An arginine on a helix of OGG1, the N-glycosylase/DNA lyase of Arabidopsis thaliana, is the landmark of this site. The starting binder, a 122-residue nanobody, meets its positive charge with a glutamate and surrounds it with tryptophan, threonine and methionine. Every structure and binding outcome here is computed, and none is measured in an experiment.

The target sequence: MKRPRPTSQPSISSTVKPPLSPPVTPILKQKLHRTGTPKWFPLKLTHTELTLPLTFPTGQTFRWKKTGAIQYSGTIGPHLVSLRQRPGDDAVSYCVHCSTSPKSAELALLDFLNAEISLAELWSDFSKKDPRFGELARHLRGARVLRQDPLECLIQFLCSSNNNIARITKMVDFVSSLGLHLGDIDGFEFHQFPSLDRLSRVSEEEFRKAGFGYRAKYITGTVNALQAKPGGGNEWLLSLRKVELQEAVAALCTLPGVGPKVAACIALFSLDQHSAIPVDTHVWQIATNYLLPDLAGAKLTPKLHGRVAEAFVSKYGEYAGWAQTLLFIAELPAQKTLLQSFSQPINKLDESAEVNETSCDTLKP

The starting nanobody: QVQLVESGGGLVQPGGSLRLSCAASGFTFSSYEMTWVRQAPGKGPEWIATIGTAGDTMRDDSTKGRFTISRDNAKNTLYLQMTSLKPEDTALYYCAKEGYSDSSDYEPFDYRGPGTQVTVSS

Structure prediction before any mutation:
């Protein structure tokens, strides 16, 4: 038997006033295996189920990096993985740079990708309910909703309030650097996301010095609130996967810095709340153009957030958040220019690409 | 209502310096985070730096500390001090008002100015 008896050996636990609480998670005691020349394996997802540029650099996660022309890399718990899509290949490939085991990394990756949910089946259903969706989906295949760790997702989206993607990414990189370093790829450092305990040891002042602004108070306040949860803050967050969406959103909104949009992001991207609709100005415009035209020209208010969410659910059903995610991706500058070319002559595509490169973030008119 | 007007751009040789200004009006300047962004021909917008209401800053690593964001709340003015300019810094530079952070996240954000051109050529 090669498996050593896993021993949590906090050195001198008898001399340290040990917290008679349970030890930190088993993951902190697990051995990590690093691979110098990792091997690539096919993933059981085709391009129609997963397209990396339509999934990772789209604002649902800020912890994945483009590490090559056709490659993205990131961490899932203790696992450092890369994904690659070769031209002409139907299947996406993956490799494992660091893991507790290759099998556990593969399982974690499939779970993170929501691989049990068929995008083809969802797209077919949405297209029957809305032919306009069918046209967009034909050109934007493989835009998946990820299943992120709830704490990781929460902290990322606390950074996102009134913020641009580049600054959010830098903030999230700082937070990530508090965790265990897992490796470097293409000049990027990759870390396991820090534990709640590790986050609790960073002061508001340290976050402010790192450039978080007022978000520093929200992060430290949320970490403190989670640590005060009976049974533990991670367990409390995970429990929200098992409650109704309205209850999950209400619970999340008790956390410092979490409003309806941030709560909906966390619910959709980490809590299996597939009908959650993160409403921002782009989603508002989509809604008033396609679902609620009587509200075109009106100003988005908190009351209207609920109406927008209801309109998406009424139109697309239980997985309305997945439909909204594609419609949001279609409004990103790169995809918006491409989609305009399918309704216009080719020569106008080149002009449109240069003129219509608008950020879908809140920095552009 | 809200207005942001940039100035201070121009033509400069590599290694030179410029100070950009952004005059703000139509809102309580001191209550908002302010941002500089640039856009080179044929490229997407690139975040440069943000300064918070307490003067705390965050900068993109691509300028390698050559650029310094600052604000003067009494004058409702945002600044970008640029040094050691390179041809790669040639772009339209514009300021943007960040939305007020609250827990709702539905506040419309995103006024930007028309920008000021910076051209770095030998």
């Amino acid at each position: 038997m090669k498996r050593p008896r896993p021993t949590s050996q906090p050195s001198i636990s008898s001399t340290v006033k040990p917290p008679l609480s349970p030890p930190v998670t088993p993951i902190l005691k697990q051995k990590l295996h690093r691979t110098g020349t990792p091997k690539w394996f096919p993933l059981k997802l085709t391009h129609t189920e997963l397209t990396l540029p339509l999934t990772f650099p789209t604002g649902q996660t800020f912890r994945w990096k483009k590490t090559g022309a056709i490659q993205y890399s990131g961490t899932i718990g203790p696992h450092l993985v890369s994904l690659r899509q070769r031209p002409g290949d139907d299947a996406v490939s993956y490799c494992v740079h660091c893991s507790t085991s290759p099998k556990s990394a593969e399982l974690a990756l499939l779970d993170f990708l929501n691989a049990e949910i068929s995008l083809a089946e969802l797209w077919s259903d949405f297209s029957k309910k809305d032919p306009r969706f069918g046209e967009l989906a034909r050109h934007l295949r493989g835009a998946r909703v990820l299943r992120q760790d709830p704490l990781e997702c929460l902290i990322q989206f606390l950074c996102s309030s009134n913020n641009n993607i580049a600054r959010i990414t830098k903030m999230v990189d700082f937070v990530s650097s508090l965790g265990l370093h897992l490796g470097d790829i293409d000049g990027f450092e990759f870390h396991q996301f820090p534990s709640l305990d590790r986050l609790s040891r960073v002061s508001e002042e340290e976050f402010r010095k790192a450039g978080f602004g007022y978000r520093a108070k929200y992060i430290t306040g949320t970490v403190n609130a989670l640590q005060a949860k009976p049974g533990g803050g991670n367990e409390w967050l995970l429990s929200l996967r098992k409650v109704e969406l309205q209850e999950a959103v209400a619970a999340l909104c008790t956390l410092p810095g979490v409003g309806p949009k941030v709560a909906a992001c966390i619910a959709l991207f980490s809590l299996d709340q597939h009908s959650a609709i993160p409403v921002d100005t782009h989603v508002w415009q989509i809604a008033t153009n396609y679902l609620l035209p009587d509200l075109a020209g009106a100003k988005l208010t908190p009351k209207l957030h609920g109406r927008v969410a209801e309109a998406f659910v009424s139109k697309y059903g239980e997985y309305a958040g997945w439909a909204q995610t594609l419609l949001f991706i279609a409004e990103l500058p790169a995809q918006k220019t491409l989609l305009q070319s399918f309704s216009q002559p080719i020569n106008k595509l080149d002009e449109s690409a240069e003129v219509n490169e608008t950020s879908c973030d809140t920095l552009k008119p | 209502q809200v207005q942001l007007v940039e100035s201070g751009g121009g033509l400069v040789q590599p290694g030179g310096s410029l100070r950009l200004s952004c005059a703000a009006s139509g809102f309580t300047f001191s209550s908002y985070e302010m941002t500089w962004v640039r856009q080179a021909p044929g490229k997407g917008p690139e975040w440069i730096a943000t300064i918070g209401t307490a003067g705390d800053t965050m900068r993109d690593d691509s300028t390698k500390g050559r650029f310094t964001i600052s604000r003067d709340n009494a004058k409702n003015t945002l600044y970008l001090q640029m040094t050691s300019l390179k041809p790669e810094d040639t772009a339209l530079y514009y300021c943007a008002k960040e939305g007020y952070s609250d827990s709702s996240d539905y506040e419309p954000f995103d006024y930007r100015g028309p920008g000021t051109q910076v051209t770095v050529s030998s």

Numbering runs sequentially along each chain, not by an antibody scheme. The arginine is target R167, which, like target R215, forms a salt bridge with E33 in the binder's CDR1 loop. Binder framework W47 and CDR2 residues T50 and M58 lie against it, while CDR3 reaches target N162, Y214, K261 and L300.

## Y106W

Would Y106W in CDR3 make the binder better? Probably not; predicted binding looks unchanged. The tyrosine rests on target L300, whereas the larger tryptophan meets target K261, D280 and H305 as the binder moves. One patch seems to be traded for another, and the start remains the running best.

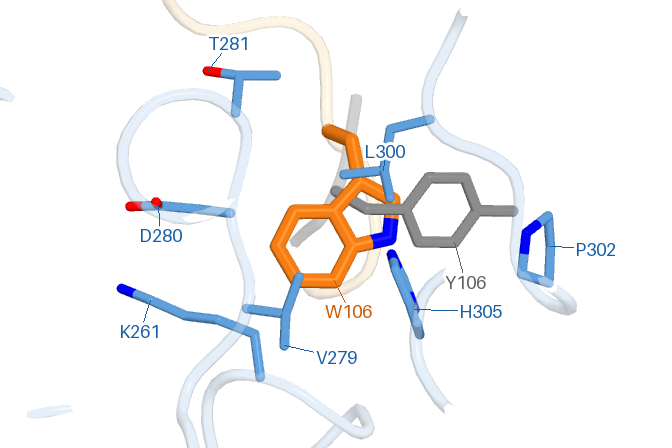
Y106W is shown with the old side chain gray, the new one orange, and target residues including K261, D280, L300 and H305 blue. Throughout, dashed lines are the polar contacts of just the one model drawn; the text goes by what most predictions agree on, which may be fewer bonds.

## F109W

Would F109W in CDR3 help or hurt the interaction? It is predicted to help. The ring exchanges target L363 for target N164, and in the altered pose binder E107 hydrogen-bonds to target T281. The benefit may owe as much to repositioning as to the broader ring. W109 is carried forward.

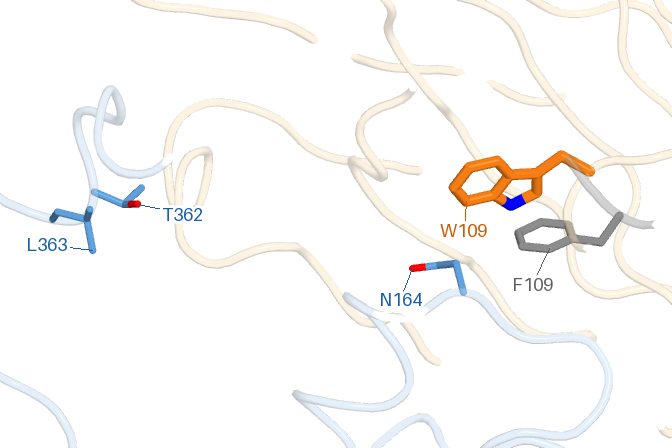
F109W is shown with target N164, T362 and L363.

## D102P, S104D and W109F

Is the D102P, S104D and W109F variant a stronger binder than the running best? No, it is modelled as weaker. Proline finds target Y218 and G257, position 104 goes from grazing target K261 to grazing N162, and F109 stays on target N164. The binder resettles and its E107 loses target T281. No single mutation can be blamed, and all are dropped.

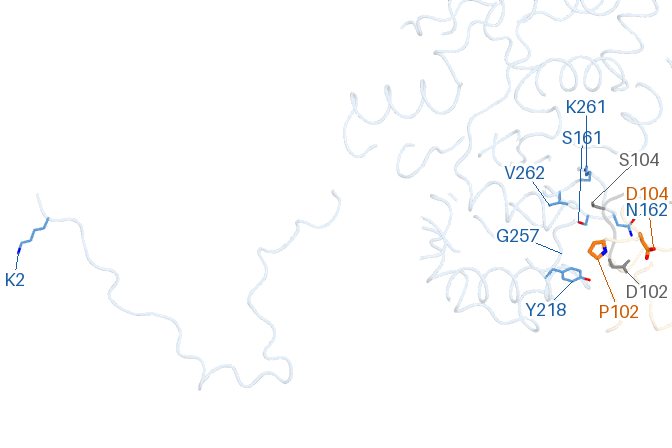
D102P and S104D appear with target N162, Y218, G257 and K261.

## R59Y, Y100H and S103F

How does binding fare with R59Y, Y100H and S103F? It is predicted to be about the same. Position 59 in CDR2 still only brushes target K170. In CDR3, H100 leans on target Y214 and loses the backbone hydrogen bond to target N162, while F103 covers target L300, T301, P302 and H305. Binder E107 again leaves target T281, so gains may offset losses. The running best stands.

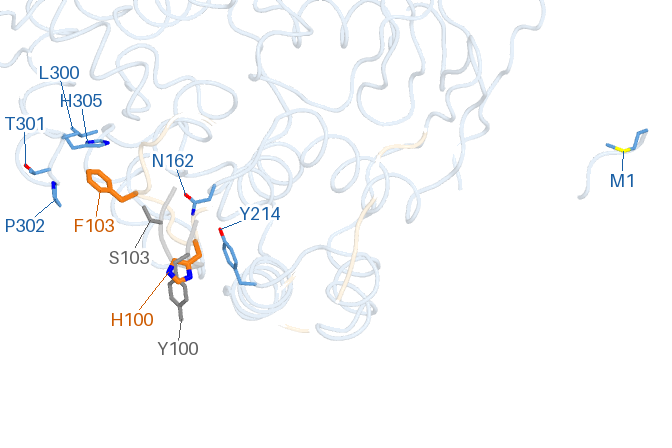
S103F and Y100H appear with target N162, Y214, L300 and P302.

## S103Y

Suppose someone swaps in S103Y: is that an upgrade? No, it is a predicted downgrade. The serine hardly reaches target N162, whereas tyrosine lies across target L300, T301, P302 and H305 and hydrogen-bonds to the T301 backbone. The binder moves and its E107 loses target T281, but that also happens in the previous variant, so the contacts do not fully explain the decline. The mutation is discarded.

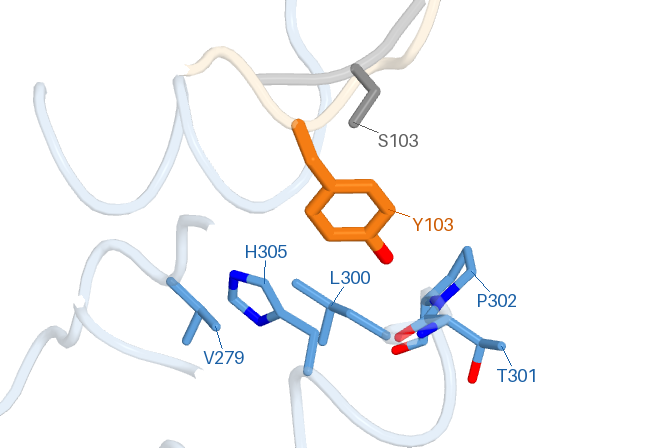
S103Y is shown by target L300, T301, P302 and H305, with the old binder overlaid on the new pose.

## S103F and S104G

Would S103F with S104G make the binder better? Probably, yes, by the prediction. F103 occupies the same patch around target L300 and P302, and G104 sits lightly by target S161 and N162 instead of K261. Glycine allows backbone shapes that serine disfavors, which may help seat the ring, although this variant cannot separate their effects. Both are kept.

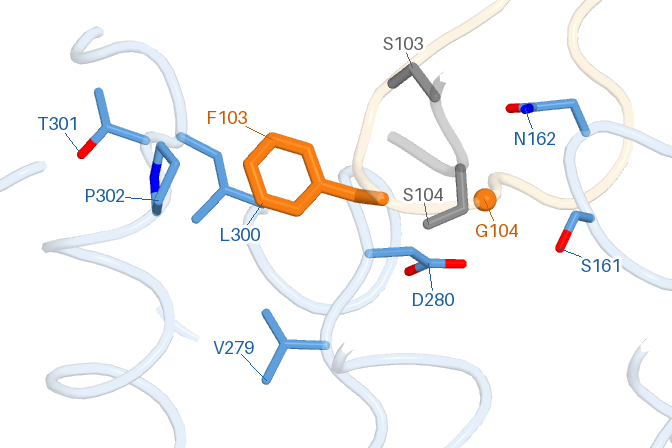
S103F and S104G are shown by target S161, N162, L300 and P302, with the old binder overlaid on the new pose.

## E107Y

Would E107Y in CDR3 help or hurt? It is expected to hurt. The glutamate has no stable partner in the running best, and tyrosine reaches target H282, F328, L332 and T358. However, the binder shifts and its F103 comes off target P302, so the added ring may disturb an existing fit. E107 stays.

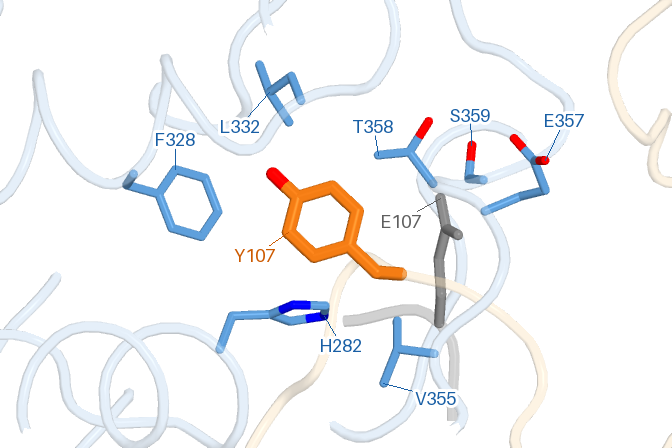
E107Y is drawn with target H282, F328, L332 and T358.

## D102E

Is the D102E variant a stronger binder than the running best? Yes, it is predicted to be stronger, and it is kept. This CDR3 side chain retains its charge and grows by one carbon, going from no lasting contact to a faint touch on target P302. The pose also changes, but so small a contact does not explain the gain.

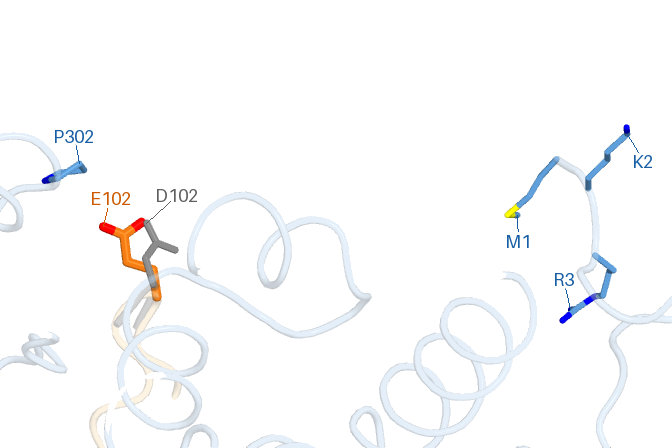
D102E is drawn with target M1, K2, R3 and P302.

## W109F

What does W109F alone do to binding? It greatly impairs predicted binding. Either ring rests on target N164, but binder S101 and Y106 both lose their hold on target N162. In this version of CDR3, tryptophan may support the loop's shape more than it grips the target. W109 stays in the running best.

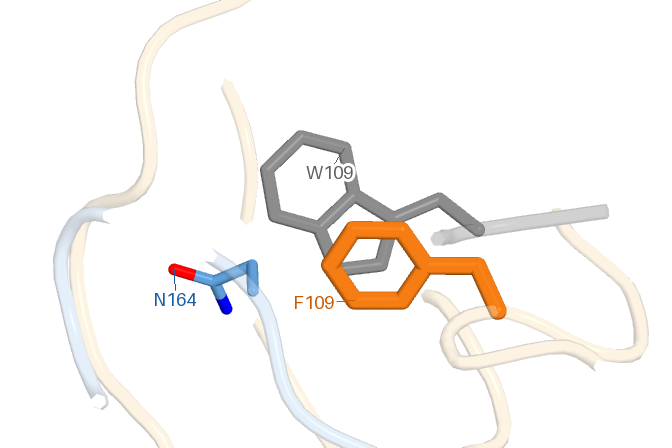
W109F is shown at target N164, with the old binder overlaid on the new pose.

## G104S

Suppose G104S restores the serine: is that an upgrade? No, it is a computed downgrade. Where glycine only skims the surface, serine presses on target S161 and makes a backbone hydrogen bond to target K261. Yet binder Y106 loses target N162, and binder W109 loses target N164. Glycine apparently suits the loop as a whole, and it is retained.

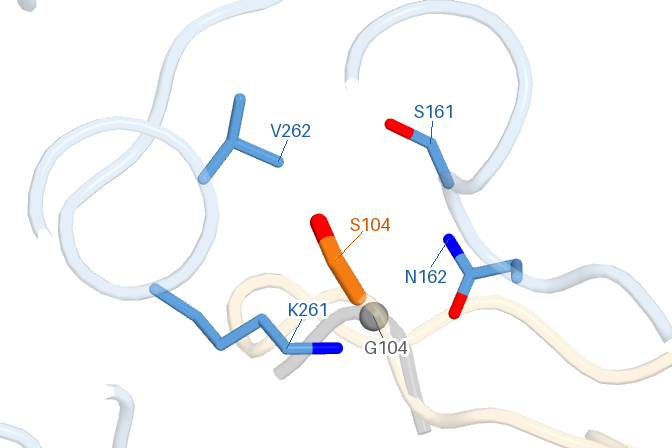
G104S appears with target S161, N162, K261 and V262.

## R59Y, E98Q and Y100Q

Would R59Y, E98Q and Y100Q together make the binder better? Probably, yes; predicted binding improves. In CDR3, Q98 hydrogen-bonds to the backbone of target N162, where glutamate has no steady partner, plausibly because an amide can donate a hydrogen bond. Position 59 loosens from target K170 and position 100 from target N162, while the backbones of binder G104 and D105 bond to target K261 and N162, respectively. The mutations share the credit and are all carried forward.

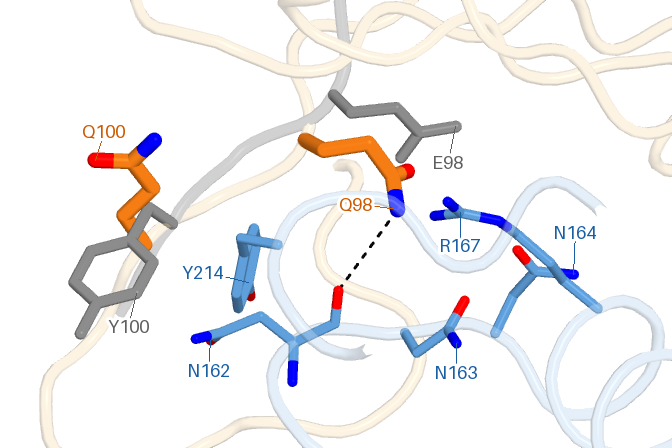
E98Q and Y100Q appear with target N162, N163, N164, R167 and Y214.

## T63V, K97R and W109F

Would T63V, K97R and W109F help or hurt? Neither, really, in the prediction. Framework position 63 and CDR3 position 97 make no lasting target contact before or after. F109 holds target N164, now joined by binder P108. The earlier need for tryptophan thus seems to depend on the surrounding sequence. The running best is unchanged.

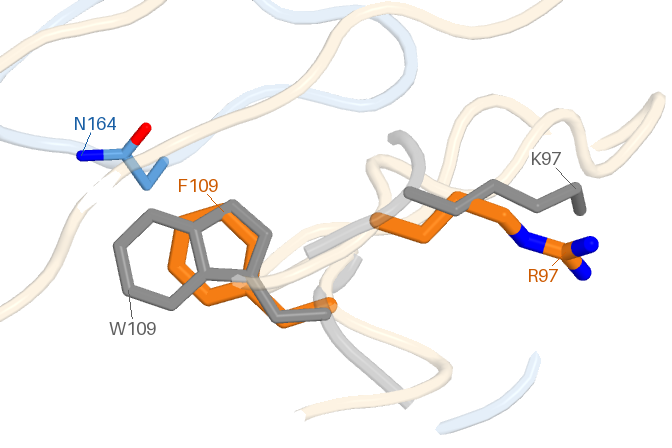
W109F and K97R are shown with target N164.

## G52S, K64E, K97R, W109F and Y111V

Is the variant with G52S, K64E, K97R, W109F and Y111V stronger than the running best? Yes, it is modelled as slightly stronger. Framework E64 forms a salt bridge with target K170, a charge the old lysine would tend to repel, and S52 in CDR2 just reaches target G213. F109 remains on target N164, while R97 and V111 have no regular target partner. The salt bridge is a plausible contributor but is not tested alone. The whole set is kept.

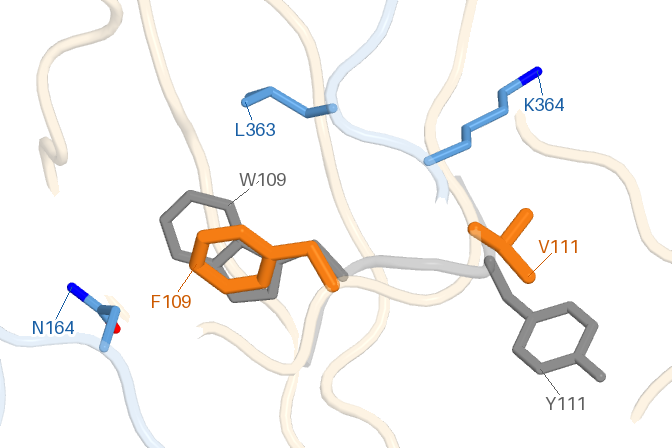
W109F and Y111V are shown with target N164, L363 and K364.

## Y106F

How does binding respond to Y106F? It is predicted to stay about level. The ring keeps target I165 and F328, trades target L332 for F62 and I168, and preserves its backbone hydrogen bonds to target D280 and H282. The hydroxyl seems dispensable among these nonpolar neighbors, but the running best keeps Y106.

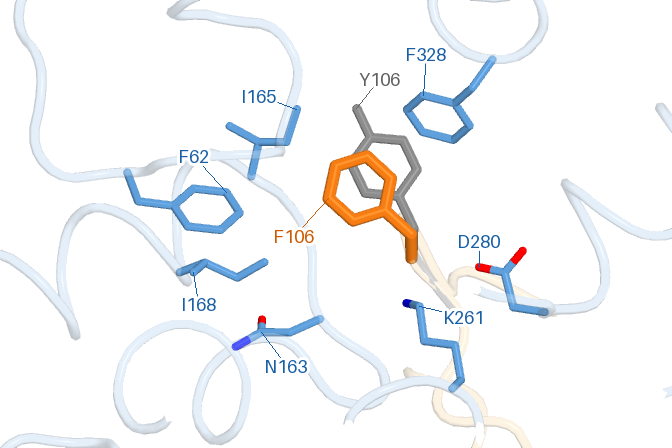
Y106F is drawn with target F62, I165, I168, D280 and F328.

## S52G, Y106W and F109Y

Suppose someone swaps in S52G, Y106W and F109Y: is that an upgrade? No, it is a predicted downgrade. G52 gives up target G213, Y109 hydrogen-bonds to target N164, and W106 leaves target I165 for the tail between target E354 and L363. As the binder moves, backbone bonds from its D105 to target N163 and its E107 to target H282 disappear. Those losses may outweigh the new contacts, and the variant is set aside.

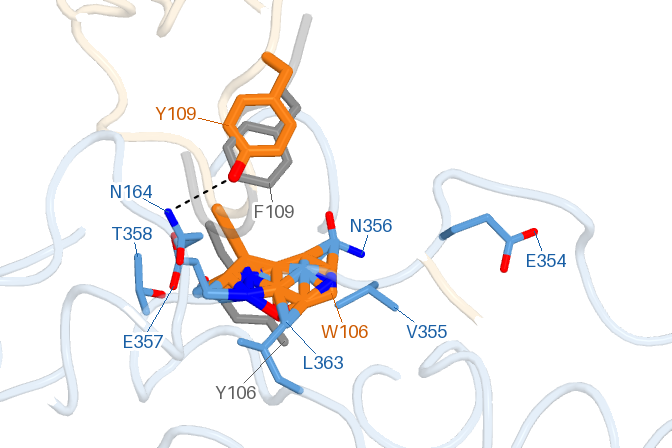
Y106W and F109Y are drawn with target N164, E354, N356 and L363.

## S52T

Would S52T make the binder better? Probably, yes, though the predicted gain is slight. Serine only grazes target G213, whereas threonine fits against target G211 and G213, and binder W47 regains target N164. Glycines leave the backbone exposed, and the added methyl group likely fills the space above it. T52 is kept.

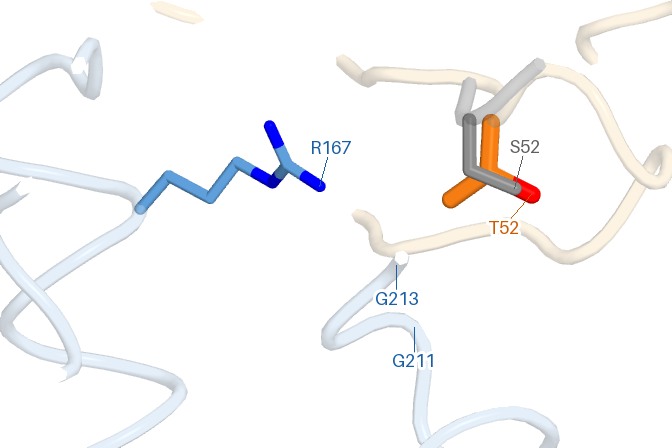
S52T is shown with target R167, G211 and G213.

## What does this target want from a binder?

The S52T variant is the overall best, with a confidently modelled interface and predicted binding far better than the start. It carries G52T, R59Y, K64E, K97R, E98Q, Y100Q, D102E, S103F, S104G and Y111V.

Its sequence: QVQLVESGGGLVQPGGSLRLSCAASGFTFSSYEMTWVRQAPGKGPEWIATITTAGDTMYDDSTEGRFTISRDNAKNTLYLQMTSLKPEDTALYYCARQGQSEFGDYEPFDVRGPGTQVTVSS

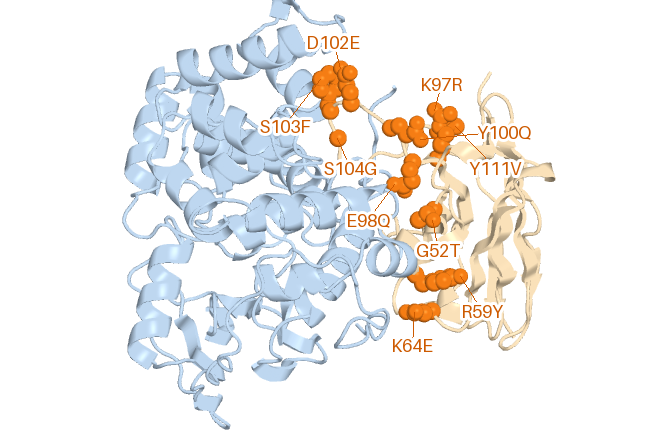
The final complex shows the target in pale blue and the binder in pale orange, with side chains that differ from the start as orange spheres.

The predictions favor acidic side chains facing the target's basic helices: binder E33 for target R167 and R215, binder D56 for target K209, and binder D61 and E64 for target K170. Binder W47, T50 and M58 supply the packing around these charges, and a small branched residue at 52 suits the target's glycines.

In CDR3, they favor a loop whose backbone can hydrogen-bond along target N162 and N163. The best version has glutamine at 98, glutamate at 102, phenylalanine at 103 against target L300 and P302, and glycine at 104. Tyrosine or phenylalanine serves at 106 beside target I165 and F328. An aromatic ring at 109 covers target N164, with the preferred size depending on the rest of the binder.

They disfavor tyrosine at 103 or 107 and a return to serine at 104, and they give no support to tryptophan at 106. Extra side-chain contacts tend to bring no predicted benefit when they pull CDR3 away from those it already makes.